The target is a DUF2591 domain-containing protein from Burkholderiales.

Target sequence: MNVADLEGPLLDYWVARAAQLPKPRVDDGFCWIEEPACDGDPAGALEAAFAPSTDWTHGGPFIERALICIGYSDAHAWGAGPTGEAPQFRAYGATPLVAAMRFYVANRFGSEVPDEDQPAAD

Starting antibody Fv, numbered sequentially along each chain: VH: QVQLVQSGAEVKKPGASVKVSCKASGYTFIFHSLHWVRQAPGQGLEWMGYISEGSGGTNYHQNFKDRVTMTRDTSISTAYMELSRLRSDDTAVYYCARQVRLRRNLVGFNPWGQGTTVTVSS VL: DIVMSQSPSSLSASVGDRVTITCKSSQSLYDSKYKINLLAWYQQKPGKSPKLLIYWASDRASGVPDRFSGSGSGTDFTLTISSLQPEDFATYYCQQNSNLYTFGQGTKLEIK

The predicted pose of the binder on its target:
Amino acid sequence: MNVADLEGPLLDYWVARAAQLPKPRVDDGFCWIEEPACDGDPAGALEAAFAPSTDWTHGGPFIERALICIGYSDAHAWGAGPTGEAPQFRAYGATPLVAAMRFYVANRFGSEVPDEDQPAAD
Amino acid sequence: QVQLVQSGAEVKKPGASVKVSCKASGYTFIFHSLHWVRQAPGQGLEWMGYISEGSGGTNYHQNFKDRVTMTRDTSISTAYMELSRLRSDDTAVYYCARQVRLRRNLVGFNPWGQGTTVTVSS
Amino acid sequence: DIVMSQSPSSLSASVGDRVTITCKSSQSLYDSKYKINLLAWYQQKPGKSPKLLIYWASDRASGVPDRFSGSGSGTDFTLTISSLQPEDFATYYCQQNSNLYTFGQGTKLEIK
Repeated sequence: MNVADLEGPLLDYWVARAAQLPKPRVDDGFCWIEEPACDGDPAGALEAAFAPSTDWTHGGPFIERALICIGYSDAHAWGAGPTGEAPQFRAYGATPLVAAMRFYVANRFGSEVPDEDQPAAD
Repeated sequence: QVQLVQSGAEVKKPGASVKVSCKASGYTFIFHSLHWVRQAPGQGLEWMGYISEGSGGTNYHQNFKDRVTMTRDTSISTAYMELSRLRSDDTAVYYCARQVRLRRNLVGFNPWGQGTTVTVSS
Repeated sequence: DIVMSQSPSSLSASVGDRVTITCKSSQSLYDSKYKINLLAWYQQKPGKSPKLLIYWASDRASGVPDRFSGSGSGTDFTLTISSLQPEDFATYYCQQNSNLYTFGQGTKLEIK
């Protein structure tokens, strides 16, 4: 699957994979990551919804930490790429977060990722 | 293991400020809000406010709104509560606690820090 | 603020007794979208941090003995200890998570 075609929870899933977050999975229209439990938590696996491509509180830290350059292109789309004197956009999206998260994934895995029916390889 | 470890006991004079720290370990710091609760000697639990998951927005109970500041440093997974213009009735044990969610719904507070005793005396 | 009122403020009981503590909120804690009540119960032993017992009014946290149960919906809630043990000597608090996070005033349980 092309990284340029990733959106929504599937894009969020591959961001979680690129960031090495624990046991990401897509279910019920969300990307879930496993959170550690301790005595006094609910029974079963704790999970948090992870939505960096749509939630600035999740996505902003990735942009800041990875020094992602973002801008609006002449093609009426947001572009994202590495920083530099003349930055080149290497990923695009309808929103700044989508563009930035596609760049984050592509920077780790290249332009393609496995299909969703091949879950996490280490 | 999931835990919250607070800074040590403080003795302050009226009019001073105190800053209590709460270091989190064993879970994803930005996915959970962190709450502050105090308990005066022989009294019940009093909710003070929280710093939110993600962006770290704050919400304070109106009894503390003019005197409390809650901050965090996500690079060291540490939250802080600062209470200014201290009075003798601010003498209490101050707790930090993690808000737990299960599939986005609020569960309750777990774990709690060990508590920080703040004594305000002339 | 949502006001949380506990009853009784204290009680004494013997080992093996059934104990009931009530908590009433000034506003409904029922979330109809998720069909849950945003109400938690905590146990606090002297000199210790509170411990979560019950969430969503009736669900036990992990590691909590099954003699602890919660019930109720809307504004009226009950914590029950079905057979009191010596280690259950503590103060119990209800807490709402619907709007802000206010606690009840506590119920001190003393064992005779």

All structures here are computer-generated, and the effects on binding are predicted from them rather than measured.

What does heavy-chain Arg103Asn do in CDR-H3?

Prediction: Computed binding goes down. A long, positive side chain becomes a short, neutral one, but neither the starting design nor the mutant can be placed reliably on the target, so contacts offer no explanation.

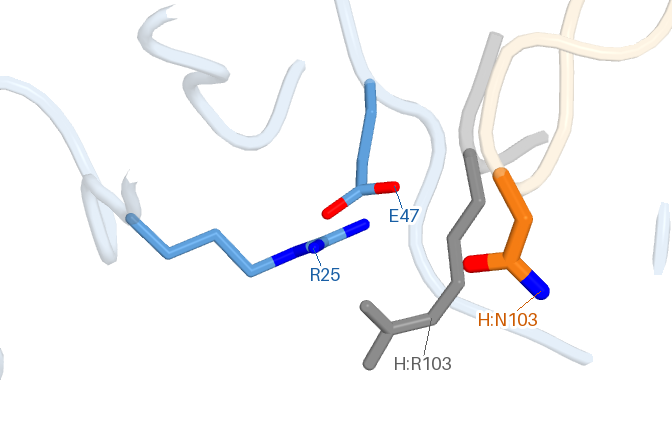
Heavy-chain Arg103Asn near target Arg25 and Glu47, with the old binder overlaid on the new pose (old side chain gray, new orange, target residues blue). In every panel, a dashed line is a polar contact in that particular model; the description keeps to bonds found in a majority of the models.

How does heavy-chain Val100Leu, in the same loop, fare?

Prediction: Predicted affinity decreases. Leucine keeps the position hydrophobic and adds a carbon, but the binding mode remains too uncertain to say why that is unfavorable.

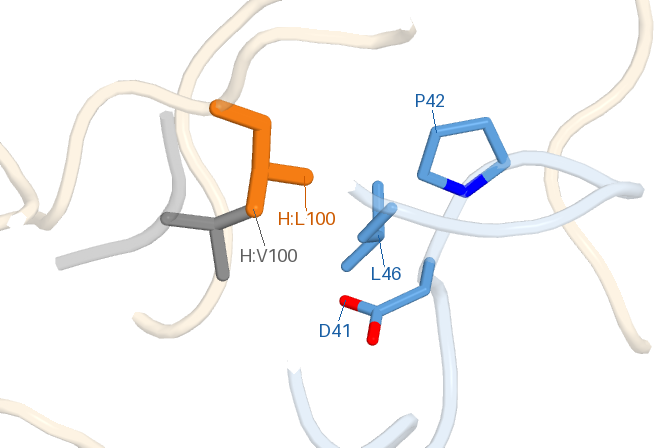
Heavy-chain Val100Leu beside target Asp41, Pro42 and Leu46.

What about light-chain Ser62Phe in CDR-L2?

Prediction: The change is predicted to be harmful. A bulky aromatic ring replaces a small hydroxyl group, again without a dependable interface to interpret.

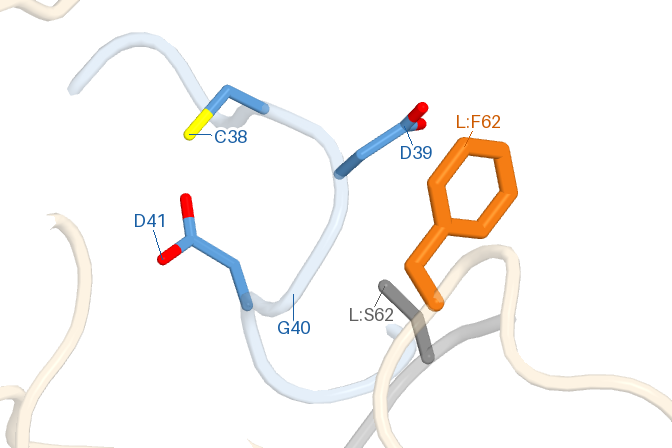
Light-chain Ser62Phe beside target Cys38 through Asp41.

What happens when heavy-chain Gly54Gln and Asn110Asp join light-chain Ala61Thr?

Prediction: Predicted affinity is lower. CDR-H2 gains an amide, CDR-H3 a negative charge and CDR-L2 a branched side chain. The pose stays unresolved, and no single change can be blamed.

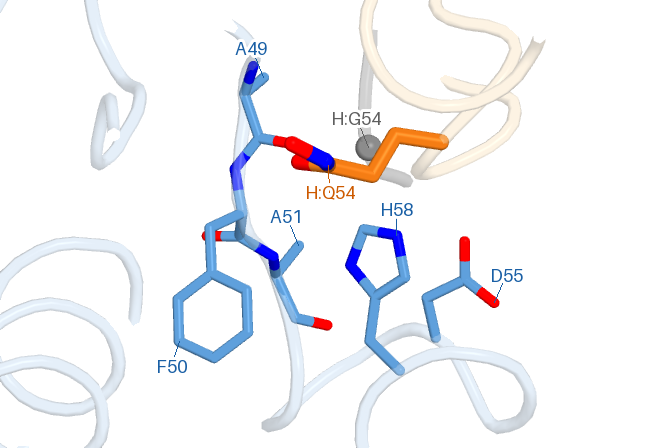
Heavy-chain Gly54Gln near target Phe50, Asp55 and His58, with the old binder overlaid on the new pose.

How does heavy-chain Asn110Phe do alone?

Prediction: It is predicted to be deleterious. Phenylalanine lacks the amide's hydrogen-bonding ability, which may matter, though there are no trustworthy contacts to check.

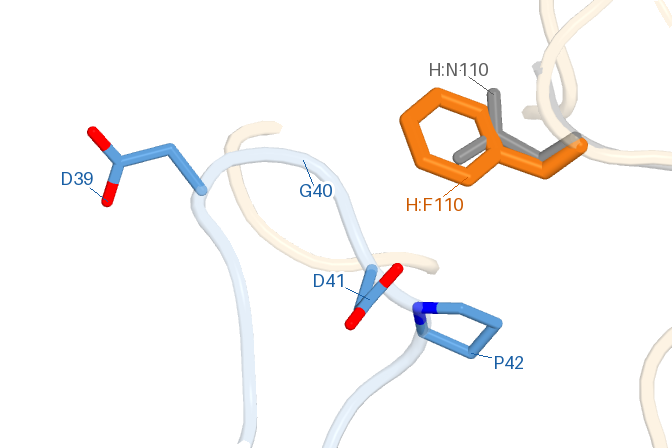
Heavy-chain Asn110Phe near target Gly40 through Pro42, with the old binder overlaid on the new pose.

What comes of heavy-chain Val100Lys and Pro111Ile with light-chain Ser62Asn?

Prediction: Computed binding drops. CDR-H3 gains a charge and loses a rigid proline, while CDR-L2 gains an amide. The complex is too uncertain to reveal a cause.

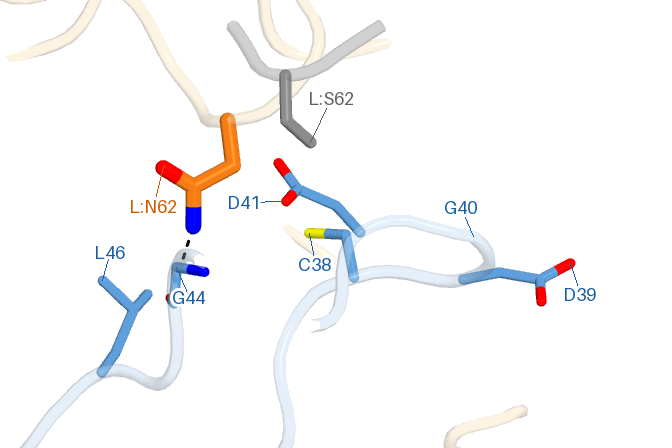
Light-chain Ser62Asn with target Cys38 through Asp41, Gly44 and Leu46.

And heavy-chain Asn110Leu paired with light-chain Ala61Ser?

Prediction: Predicted affinity decreases. One position turns hydrophobic and the other polar, with no settled pose to explain the result. The starting sequence remains the best design so far.

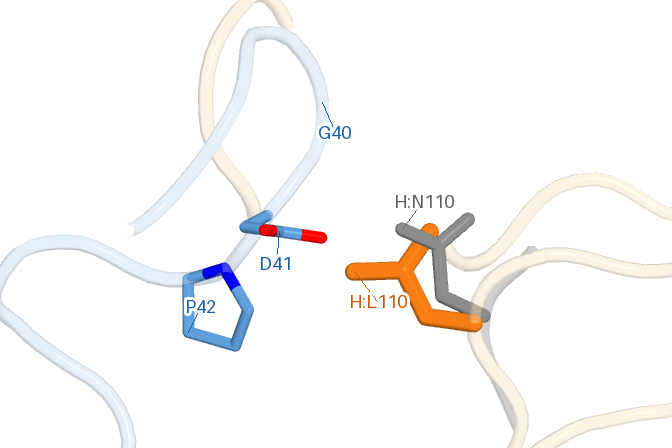
Heavy-chain Asn110Leu near target Gly40 through Pro42, with the old binder overlaid on the new pose.

What does heavy-chain His32Tyr do in CDR-H1?

Prediction: Predicted affinity increases sharply, and a well-defined interface appears. The tyrosine hydrogen-bonds to Glu35, in a target loop, and rests against it. Its hydroxyl suits a carboxylate, and its larger ring probably helps hold the glutamate in place. This mutant becomes the best design so far.

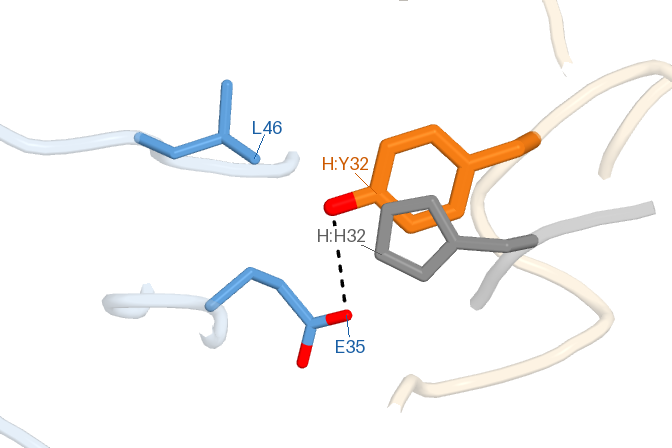
Heavy-chain His32Tyr with target Glu35 and Leu46.

How does heavy-chain Gly26Ile, also in CDR-H1, fare?

Prediction: Computed binding goes down steeply. The glycine only grazes target Pro36, yet the defined pose disappears with isoleucine. So slight a contact hardly explains this; the loop may need glycine's small size or backbone freedom.

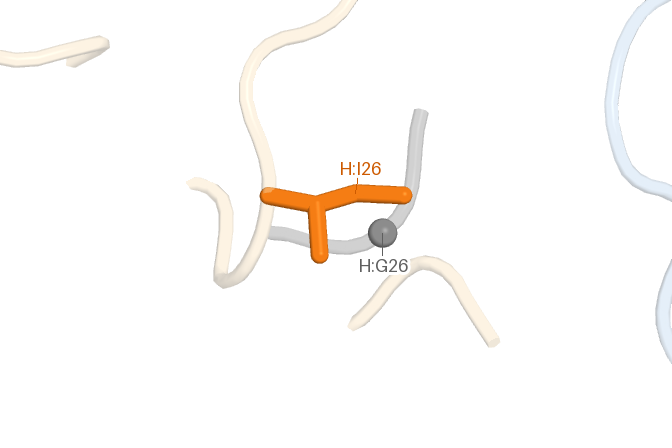
Heavy-chain Gly26Ile overlaid on the earlier design's pose, with no target residue close enough to draw.

What if heavy-chain Gly26Ser, Arg104Ser and Asn110Asp come together?

Prediction: The combination is predicted to be very harmful, leaving no reliable pose. Beforehand, heavy-chain Arg104 forms a salt bridge with target Asp28 and lies against target Phe30 and Trp32, which serine is probably too short to match. Heavy-chain Asn110 hydrogen-bonds to target Asp41 and the Asp39 backbone, where an aspartate could be repelled. Any of the changes could contribute.

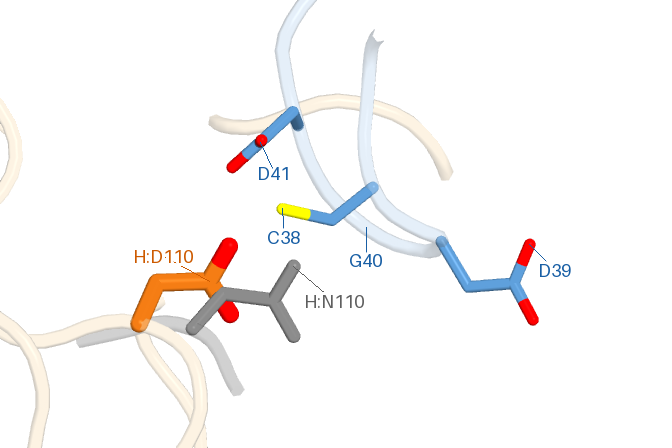
Heavy-chain Asn110Asp beside target Cys38 through Asp41.

What about heavy-chain Gly54Lys and Arg103Lys with light-chain Ser62Arg?

Prediction: Computed binding goes up, and all three changes carry forward. Light-chain Arg62 keeps the backbone-to-backbone hydrogen bonds with target Gly40 and Asp41. It also leans on target Ala37, Asp39 and Asp41 and hydrogen-bonds farther along that loop, to the Pro42 and Gly44 backbone. A long, positive side chain plausibly suits this acidic stretch.

Heavy-chain Lys103 retains the salt bridge to target Asp27, stays near the like-charged target Arg25, and adds contact with target Trp32. Heavy-chain Lys54 trades a backbone hydrogen bond to target Thr57 for a faint touch on target Asp55. This mutant alone cannot apportion the credit.

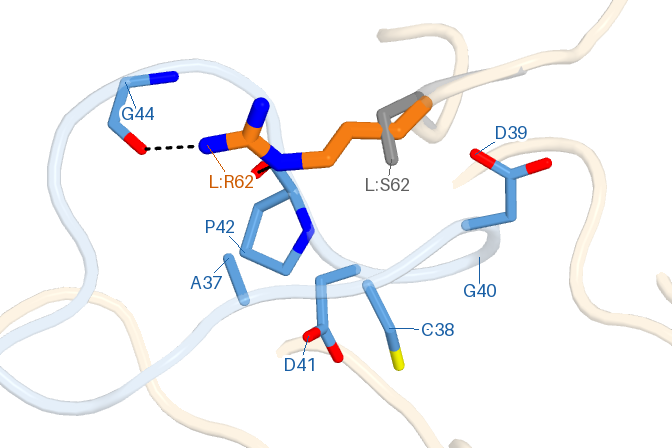
Light-chain Ser62Arg with target Ala37 through Pro42 and Gly44.

What follows from heavy-chain Tyr27Pro and Val100Ala?

Prediction: Predicted affinity is far lower, and the pose becomes uncertain. Heavy-chain Val100 sits against target Pro42, a hydrophobic contact that alanine may weaken. Heavy-chain Tyr27 merely brushes target Glu35, but proline could distort CDR-H1.

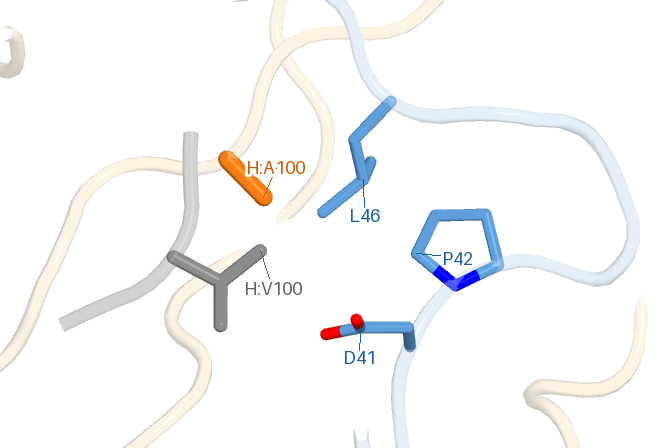
Heavy-chain Val100Ala beside target Asp41, Pro42 and Leu46.

How do heavy-chain Thr28Asn and light-chain Asn97Gln fare together?

Prediction: The pair is predicted to be beneficial and joins the best design so far. Heavy-chain Asn28 preserves threonine's hydrogen bonds to target Glu35 and adds packing against it. Light-chain position 97, in CDR-L3, has no lasting target contact before or after. Meanwhile, light-chain Arg62 gains packing with target Cys38 and loses it with Ala37 and Asp41. A closer fit around target Glu35 is a plausible cause, though neither change is tested alone.

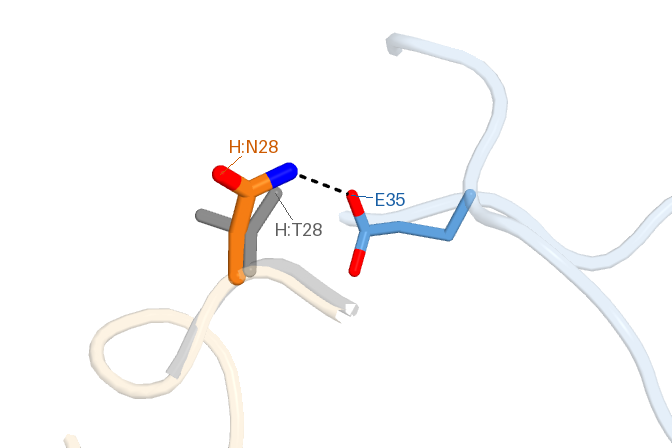
Heavy-chain Thr28Asn beside target Glu35.

What do heavy-chain Asn28His and Tyr32His do?

Prediction: Predicted affinity decreases greatly. Both histidines still hydrogen-bond to target Glu35, but heavy-chain positions 31 and 32 stop packing against it. Heavy-chain Lys103 also loses its contact with target Trp32, as does light-chain Arg62 with target Cys38. Given the earlier effect of His32Tyr alone, losing tyrosine is the likelier cause, suggesting that hydrogen bonds are not enough here.

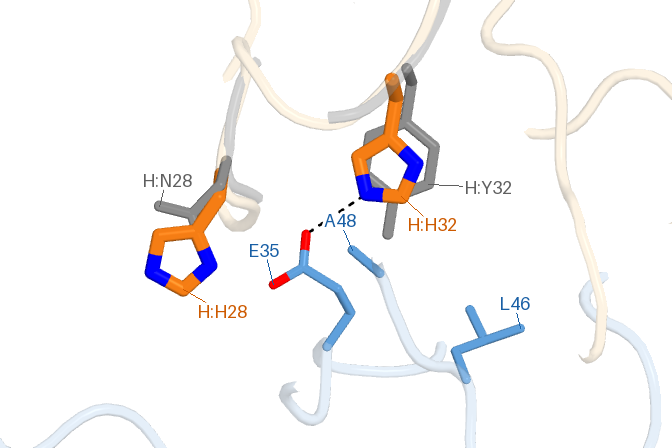
Heavy-chain Asn28His and Tyr32His with target Glu35, Leu46 and Ala48.

What about light-chain Asp59Ser in CDR-L2?

Prediction: The change is predicted to be roughly neutral and is not kept. Neither residue engages the target consistently. Light-chain Arg62 loses its packing with target Cys38, so that contact alone seems to matter little.

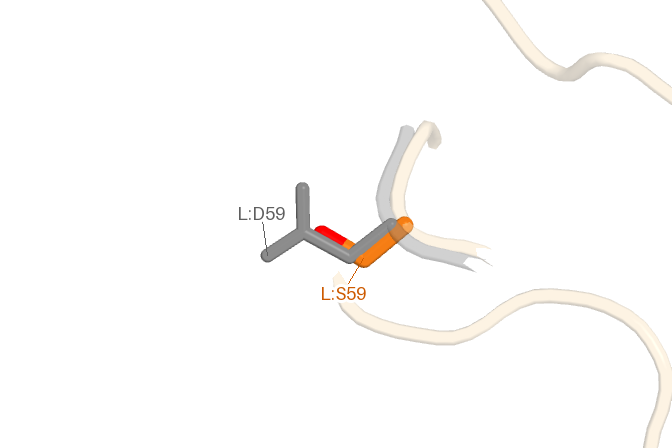
Light-chain Asp59Ser, with no target residue close enough to draw.

What happens with heavy-chain Tyr27Leu and Lys103Arg?

Prediction: Computed binding falls sharply, and the antibody can no longer be placed reliably. Heavy-chain Lys103 contacts target Asp27 and Trp32, but arginine there is compatible with a defined pose in an earlier design. Suspicion therefore leans toward losing heavy-chain Tyr27, which only skims target Glu35 and Pro36 but may support CDR-H1. The two effects cannot be separated.

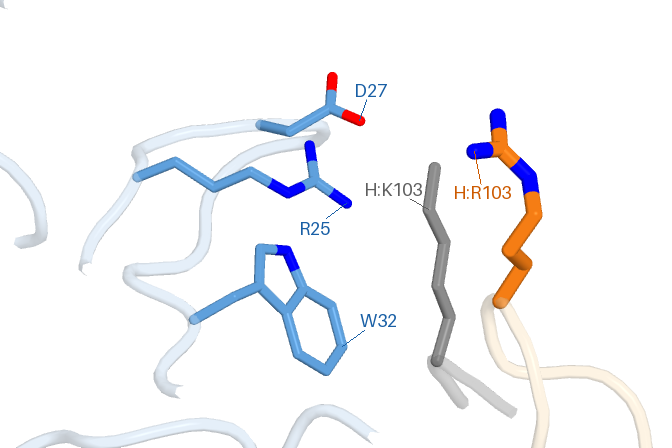
Heavy-chain Lys103Arg with target Arg25, Asp27 and Trp32.

How does light-chain Arg62Ser fare?

Prediction: Predicted affinity is much lower. Serine hydrogen-bonds to the backbone of target Gly40 and Asp41, but loses the packing with target Cys38 and Asp39 and the bond to the Gly44 backbone. This lone reversal shows that arginine matters in the modelled design, probably through its reach and charge.

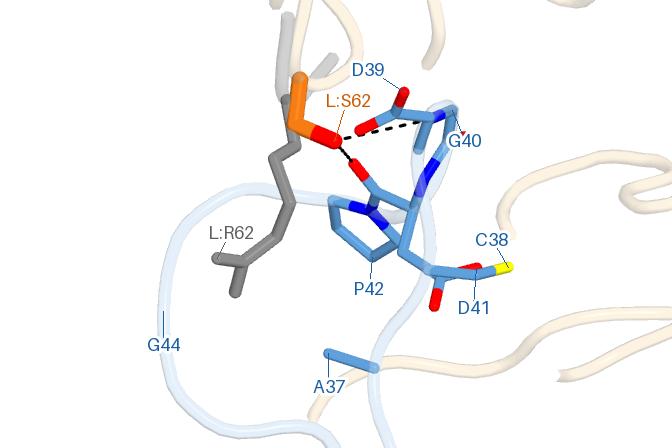
Light-chain Arg62Ser with target Ala37 through Pro42 and Gly44.

The best design overall carries heavy-chain Thr28Asn, His32Tyr, Gly54Lys and Arg103Lys, plus light-chain Ser62Arg and Asn97Gln. Its predicted affinity is far higher than the starting design's, and its interface is modelled with confidence.

Final sequence: VH: QVQLVQSGAEVKKPGASVKVSCKASGYNFIFYSLHWVRQAPGQGLEWMGYISEKSGGTNYHQNFKDRVTMTRDTSISTAYMELSRLRSDDTAVYYCARQVRLKRNLVGFNPWGQGTTVTVSS VL: DIVMSQSPSSLSASVGDRVTITCKSSQSLYDSKYKINLLAWYQQKPGKSPKLLIYWASDRARGVPDRFSGSGSGTDFTLTISSLQPEDFATYYCQQQSNLYTFGQGTKLEIK

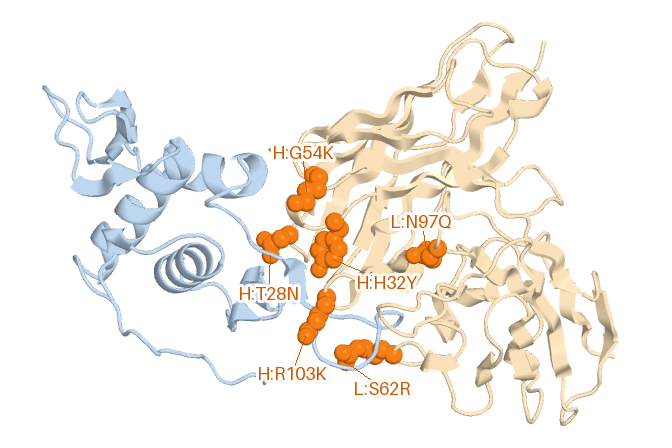
The final complex, with the target pale blue, the binder pale orange and side chains that differ from the start as orange spheres.

The predictions favor a binder that grips the target's acidic loop from Glu35 to Gly44. The clearest preferences are tyrosine at heavy-chain 32, offering target Glu35 both packing and a hydrogen bond, and arginine at light-chain 62, reaching along the loop. Heavy-chain Asn28 and Phe31 help enclose target Glu35. Heavy-chain Arg98 and Asn110 meet target Asp41 with a positive charge and a neutral amide, while the hydrophobic heavy-chain Val100, Leu102 and Val107 and light-chain Tyr55 surround target Pro42. On the target's strands, the long, positive heavy-chain Lys103 and Arg104 cover target Asp27, Phe30 and Trp32.

The predictions disfavor histidine at heavy-chain 32, serine or phenylalanine at light-chain 62, and replacing heavy-chain Gly26, Val100 or Asn110. Heavy-chain Tyr27 and Arg104 also look worth keeping, though that evidence comes only from combined changes.